# Mutational analysis of a nanobody designed against a bacterial Roadblock/LAMTOR2 domain-containing protein

Target, a bacterial Roadblock/LAMTOR2 domain-containing protein: MTDLNALLKLKGVFAAGTFSDDGKLTGYAGDLTEDAAAMAAAMCAANMHMARMQTDGFTAMSGESGWTPATGFSLAGPKFAVCVMGNTGVFARVGEASFNQIFKAMPAAK

Starting nanobody, numbered sequentially along the chain: DVQLVESGGGLVQAGGSLRVSCAASGRTSGVNTMGWFRQAPGKEREFVAAITWGSGTTYYADSVKGRFTISRDSAKNTVYLQMNSLKPEDTAVYYCAASHVVYPGQPLPESDVNYWGQGTQVTVSS

The predicted pose of the binder on its target:
């Protein structure tokens, strides 16, 4: 079970959540409404499917097995970003967060 | 940076009713669940009830279902626990709890509680 409170302690992270492979919200924490968390869960799960298609394609193109399974993605707007690894995502403030620190911390929160 | 202040505890006869309150203050943005735990003398602290701040979804321990009702006043950042049909077994210190975390369809685990109140004594005499 992901430690959502630990993720909220990361610099710049203001919300975190978990979702099923089919995009159902399984938990959330922080400064996010439940409706927003549910919508984010659906969108992030869908994008993980697209990311898996991309890494499958890169495996086929390169012959390198290191592309699979897909680990995650990030999307950044001008003020906020979402970082997803597996079935866990965080929302962070762009000027305050380090994506490297977030991606290093996300496996440990499991 | 969130303070929880309980009130409304006291002595009541078995079969009676009592309402306890918990007011939250400070940086309450991001508090998504509030609820109550209780600790009887010599026992482990146990979950009683919780309510989610957004949807108002409630959860109750089996021992209190049908007798206790949790509610909230979002304008006052306050939760209430209405305790009816009280039994001597309900005697405990009742602690207000607040958490940043919601698990849809599940109660509030004690390990996810971020903020605790000081507790209010409820005593049910027979």
């Amino acid at each position: 079970m992901t430690d959502l409170n630990a993720l909220l302690k990361l610099k710049g992270v203001f919300a975190a959540g978990t979702f099923s492979d089919d995009g159902k919200l399984t938990g959330y924490a922080g400064d996010l409404t439940e409706d927003a968390a549910a919508m984010a869960a659906a969108m992030c799960a869908a994008n993980m499917h697209m990311a898996r298609m991309q890494t499958d394609g890169f495996t086929a193109m390169s012959g390198e097995s290191g592309w699979t399974p897909a680990t995650g993605f990030s999307l950044a707007g001008p003020k906020f970003a979402v970082c997803v690894m597996g079935n866990t995502g965080v929302f962070a403030r762009v000027g305050e967060a380090s994506f490297n620190q977030i991606f290093k911390a996300m496996p440990a929160a499991k | 940076d969130v303070q929880l202040v309980e009130s409304g505890g006291g002595l009541v006869q078995a079969g009676g009713s009592l309402r306890v309150s918990c007011a939250a203050s400070g940086r309450t943005s991001g508090v998504n669940t509030m609820g109550w735990f209780r600790q009887a003398p010599g026992k482990e602290r146990e979950f009683v009830a919780a309510i989610t701040w957004g949807s108002g979804t409630t959860y109750y321990a089996d021992s209190v279902k049908g007798r206790f009702t949790i509610s909230r006043d979002s304008a006052k950042n306050t939760v209430y626990l209405q305790m009816n049909s009280l039994k001597p077994e309900d005697t405990a210190v009742y602690y207000c709890a607040a958490s940043h975390v919601v698990y849809p369809g599940q109660p509030l685990p004690e390990s996810d509680v971020n903020y605790w109140g000081q507790g209010t004594q409820v005593t049910v005499s027979s």

All structures and binding outcomes described here were computed by a predictive model rather than measured.

## 1. Position 100, H to V

Mutating H to V at position 100, in CDR3, was predicted to impair binding, and the starting design remained the baseline. Both residues lay against target L8 and shared a backbone hydrogen bond with target G30, while binder Y103 gained contact with target L4. These contacts did not explain the decline.

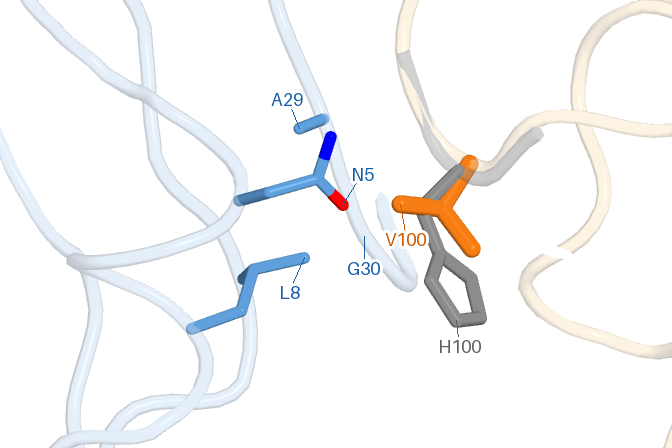
H to V at position 100 near target N5, L8, A29 and G30, with the old side chain gray, the new one orange and target residues blue. Here and below, any dashes link polar atoms that lie close in one sampled model; the description keeps to bonds found in a majority of the models.

## 2. Position 32, N to S

Changing N to S at position 32, in CDR1, was expected to hurt binding severely. N32 had rested against target Y28 and hydrogen-bonded to the backbone of target G30. The variant could not be placed reliably on the target, possibly because serine was too short to do both.

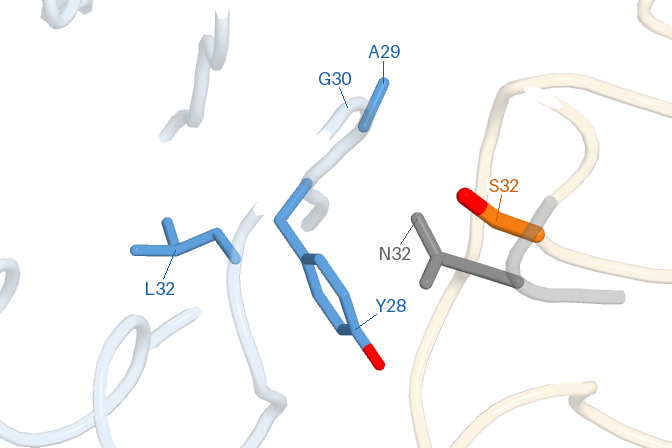
N to S at position 32, with target Y28, A29, G30 and L32.

## 3. Position 32, N to T

The mutation of N to T at position 32 greatly underperformed the baseline in silico. Again, no dependable binding arrangement emerged. Threonine adds a methyl group to serine but reaches no farther, suggesting that the contacts with target Y28 and G30 depended on asparagine's length and amide. N32 was retained.

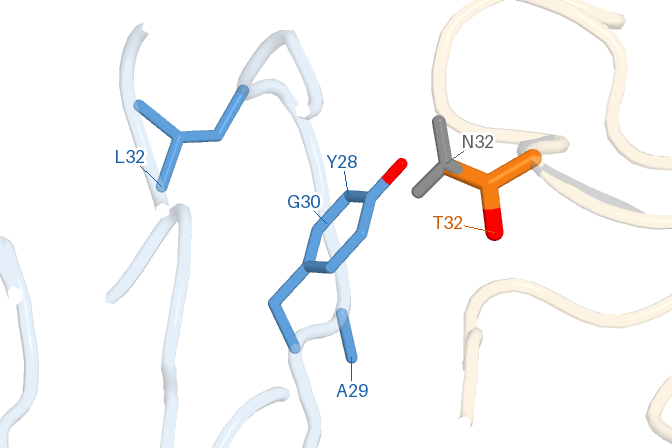
N to T at position 32, with target Y28, A29, G30 and L32.

## 4. Position 55, S to I

In CDR2, S to I at position 55 was predicted to impair binding. The serine had hydrogen-bonded to target E34, whereas isoleucine only grazed it. A hydrocarbon side chain offers a carboxylate no polar partner, which probably explained the cost.

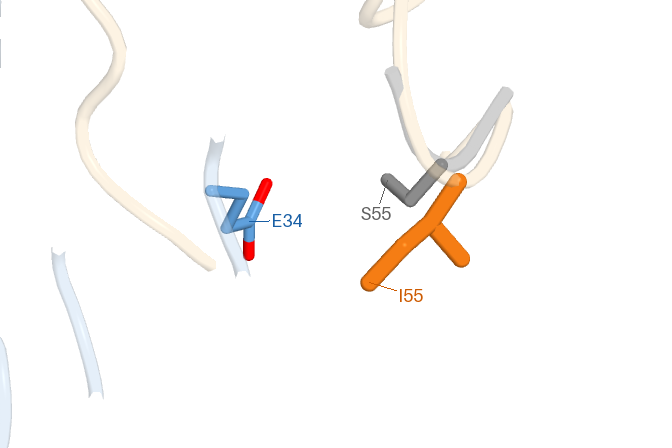
S to I at position 55, with target E34.

## 5. Position 29, S to V

With S to V at position 29, in CDR1, the variant outperformed the baseline in silico and replaced it. Serine had made no persistent target contact, but valine settled against target D31. Its methyl groups plausibly added close contact with that loop, despite the aspartate's charge.

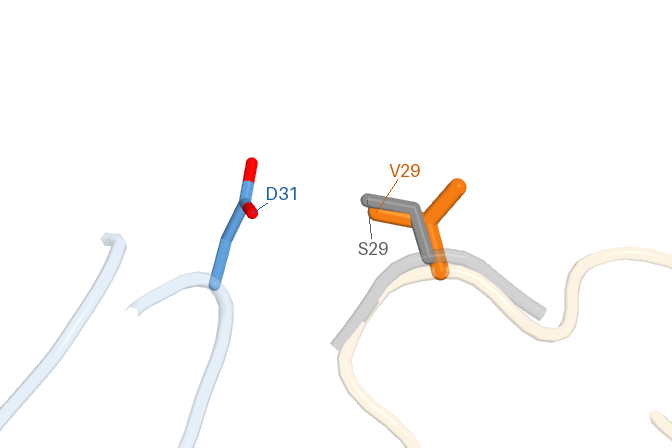
S to V at position 29, with target D31.

## 6. Position 101, V to I

Changing V to I at position 101, in CDR3, was expected to hurt binding. Isoleucine preserved valine's contacts with target L4 and A29 and also reached target N5, but the backbone of binder D112 lost its hydrogen bond to N5. The extra carbon may have crowded an already snug site.

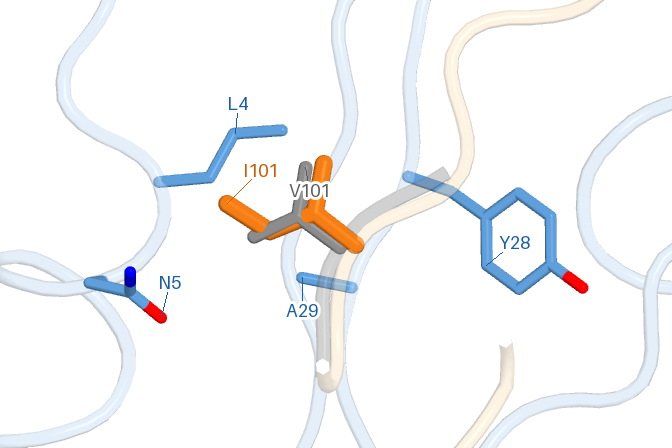
V to I at position 101, with target L4, N5, Y28 and A29.

## 7. Position 104, P to F

The CDR3 mutation P to F at position 104 was predicted to impair binding sharply. Proline had contacted only target L25. Phenylalanine spread across target L25, T26, G27, Y28 and E34 and formed a backbone hydrogen bond with T26, while binder S55 and V101 gained interactions with target E34 and N5, respectively.

However, binder V29, H100 and Y103 lost their respective contacts with target D31, L8 and G27. The bulky ring may have secured its own fit by displacing other parts of the interface.

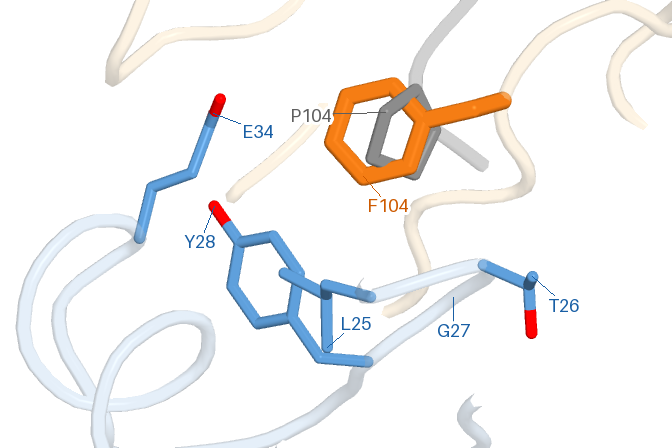
P to F at position 104, with target L25, T26, G27, Y28 and E34.

## 8. Position 101, V to L

A variant carrying V to L at position 101 underperformed in silico by a wide margin. Valine had fitted against target L4 and A29, but leucine yielded no trustworthy complex. Together with the isoleucine result, this suggested that there was little spare room and that leucine's more distant branch point fitted especially poorly.

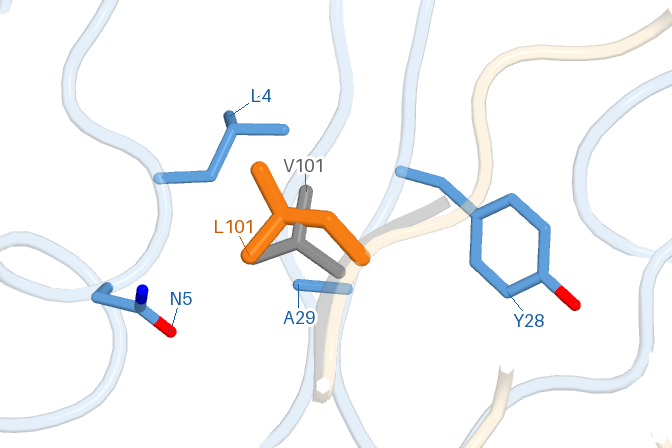
V to L at position 101, with target L4, N5, Y28 and A29.

## 9. Position 30, G to L

Mutating G to L at position 30, in CDR1, was expected to hurt binding badly. The glycine had brushed target G30 and D31, whereas leucine found no lasting partner. Binder S55 gained a hydrogen bond to target E34, so the contacts hardly explained so large a decline. A large side chain may have disturbed the loop's shape.

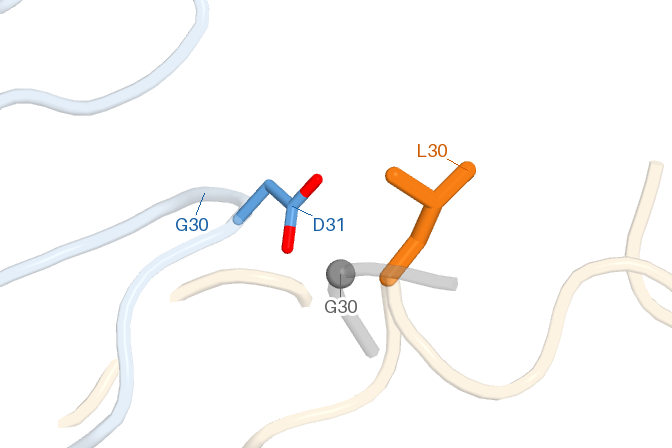
G to L at binder position 30, with target G30 and D31.

## 10. Position 104, P to L

The mutation P to L at position 104 was predicted to improve binding, and this variant became the baseline. Leucine kept the contact with target L25, extended it to T26 and formed a backbone hydrogen bond with T26. Binder V101 gained contact with target N5, while Y103 left target G27.

Proline lacks a backbone NH, so replacing it probably allowed further pairing with the target strand. Phenylalanine had made the same bond, but leucine did so while preserving the contacts of binder V29 and H100.

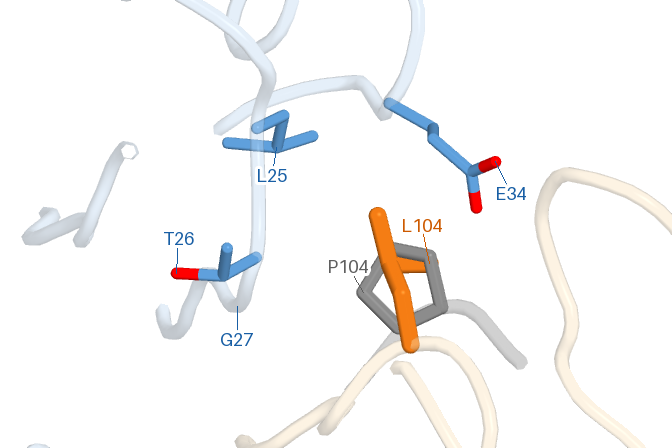
P to L at position 104, with target L25, T26, G27 and E34.

## 11. Position 104, L to K

Changing L to K at position 104 left predicted binding about the same, so leucine stayed. Lysine retained the contacts with target L25 and T26, including the backbone bond, and added a salt bridge to target E34. Binder S55 gained a backbone hydrogen bond to E34, and binder Q106 met target M1. The shared features apparently mattered most, perhaps because exposed salt bridges compete with water.

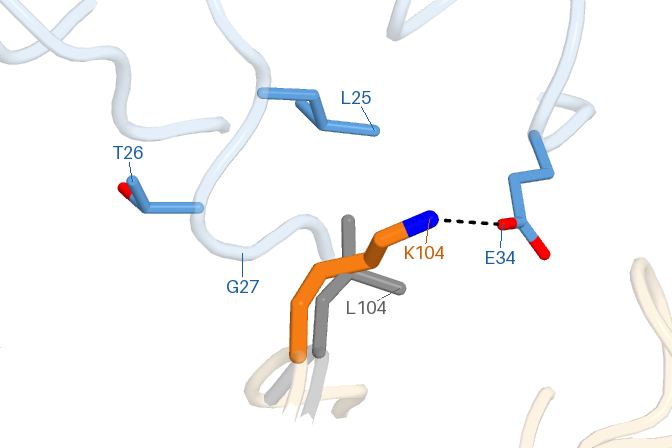
L to K at position 104, with target L25, T26, G27 and E34.

## 12. Position 100, H to R

With H to R at position 100, the variant matched the baseline in silico and was not adopted. Arginine kept the contact with target L8 and the backbone bond to target G30, adding a salt bridge to target D31. Binder Y103 also hydrogen-bonded to the backbone of target L4. Given valine's result, this position may have preferred a longer, polar side chain, although the salt bridge brought no evident benefit.

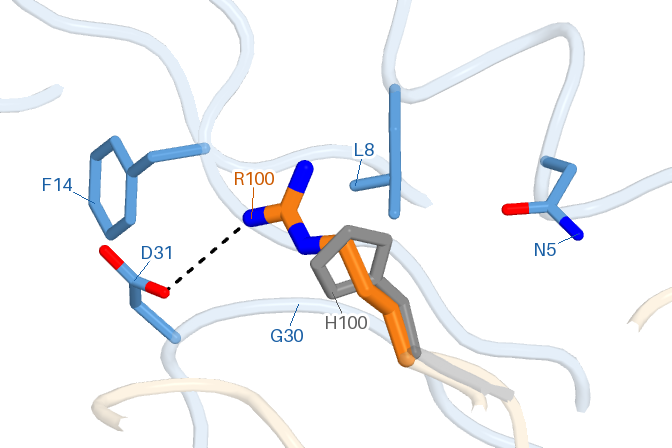
H to R at position 100, with target N5, L8, F14, G30 and D31.

## 13. Position 103, Y to R

The CDR3 mutation Y to R at position 103 was expected to help binding and was carried into the baseline. Tyrosine had by then contacted only target M1. Arginine lay along target M1 and L4 and hydrogen-bonded to the backbone of T2. Binder V101 lost contact with target N5, and binder D112 no longer sat close to the like-charged target D3. A better grip on the N-terminus and reduced repulsion could both have contributed.

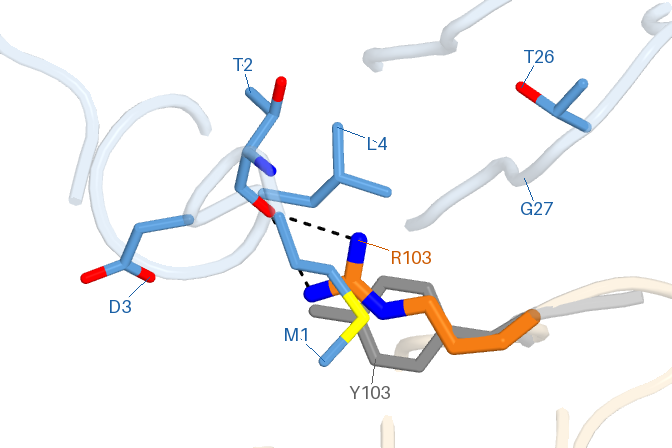
Y to R at position 103, with target M1, T2, D3, L4, T26 and G27.

## 14. Position 114, N to M

Mutating N to M at position 114, in CDR3, was predicted to make little difference to binding, and asparagine was kept. Its hydrogen bond to target N5 gave way to methionine's nonpolar contact with the same residue, apparently an even exchange.

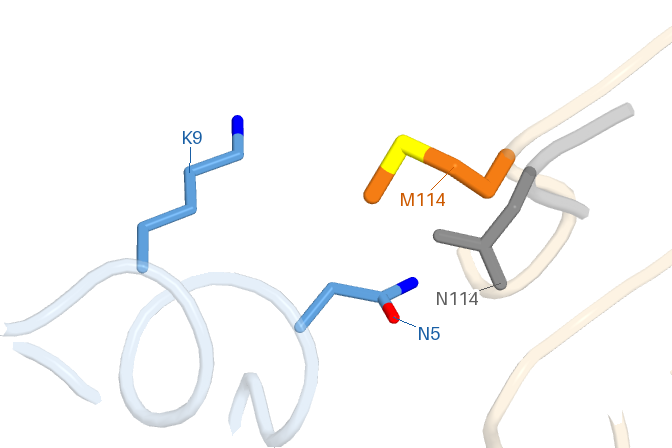
N to M at position 114, with target N5 and K9.

## 15. Position 30, G to A

The variant with G to A at position 30 performed about as well as the baseline in silico, so glycine remained. Alanine made firmer contact with target G30, but binder V29 lost contact with target D31, and binder N32 no longer rested against target Y28. These effects may have cancelled, with the loop accommodating a methyl group more readily than leucine.

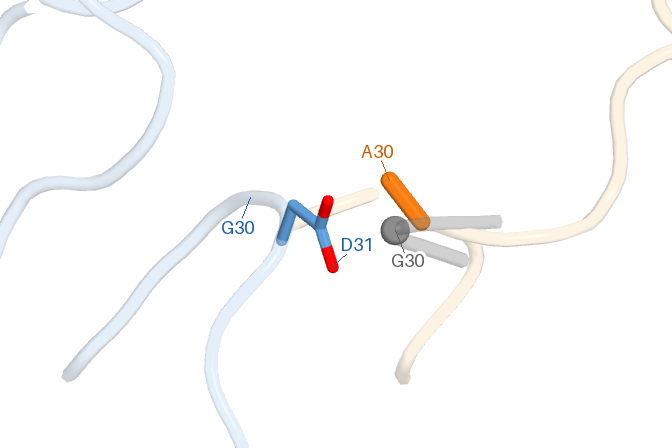
G to A at binder position 30, with target G30 and D31.

## 16. Position 112, D to Y

In CDR3, D to Y at position 112 was predicted to impair binding greatly. Tyrosine kept the backbone hydrogen bond to target N5, contacted target D3 and hydrogen-bonded to the backbone of target T2. Meanwhile, binder R103 lost its own bond to T2 and its contact with target L4, losses that probably outweighed the gains.

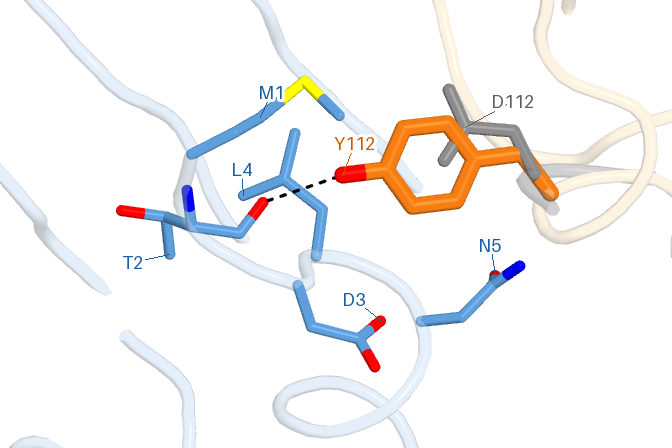
D to Y at position 112, with target M1, T2, D3, L4 and N5.

## 17. Position 112, D to L

Changing D to L at position 112 was expected to hurt binding substantially. The backbone bond to target N5 survived, but binder R103 again lost its interactions with target T2 and L4. Because leucine did not take over T2, competition alone could not explain both variants. The aspartate's negative charge may instead have helped orient R103.

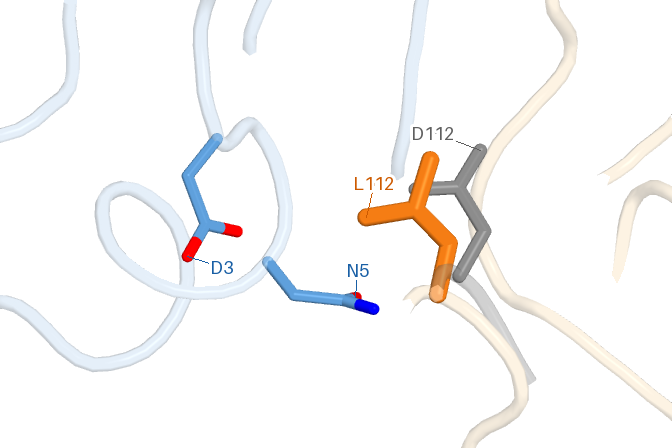
D to L at position 112, with target D3 and N5.

## The resulting design and the target's preferences

The best design combined S to V at position 29, Y to R at position 103 and P to L at position 104. It far outperformed the starting nanobody in silico, and its interface was modelled with confidence.

Final nanobody: DVQLVESGGGLVQAGGSLRVSCAASGRTVGVNTMGWFRQAPGKEREFVAAITWGSGTTYYADSVKGRFTISRDSAKNTVYLQMNSLKPEDTAVYYCAASHVVRLGQPLPESDVNYWGQGTQVTVSS

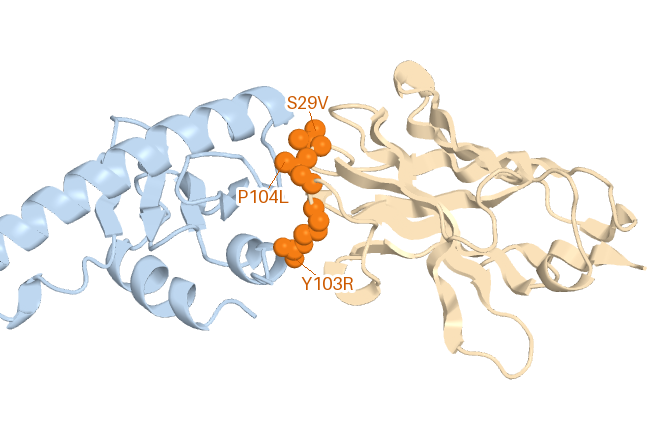
The final complex, with the target pale blue, the binder pale orange and side chains differing from the start shown as orange spheres.

The predictions favored a CDR3 that paired with the target backbone, with binder positions 100, 102 and 104 bonding to target G30, Y28 and T26, respectively. They favored H or R at position 100, compact V at 101 against target L4 and A29, and flexible L or K at 104. The target's N-terminus was best served by R at binder position 103, apparently supported by D at 112, while N or M at 114 suited target N5. Elsewhere in the binder, the preferred residues were V at 29 against target D31, G or A at 30, N at 32 beside target Y28 and G30, and S rather than I at 55 near target E34.

The predictions argued against extra bulk at binder position 101, large side chains such as L at 30 or F at 104, shorter ones at 32 and 100, and hydrophobic replacements at 112. Added salt bridges brought no clear advantage, and new contacts tended not to pay when they displaced those anchoring the rest of the interface.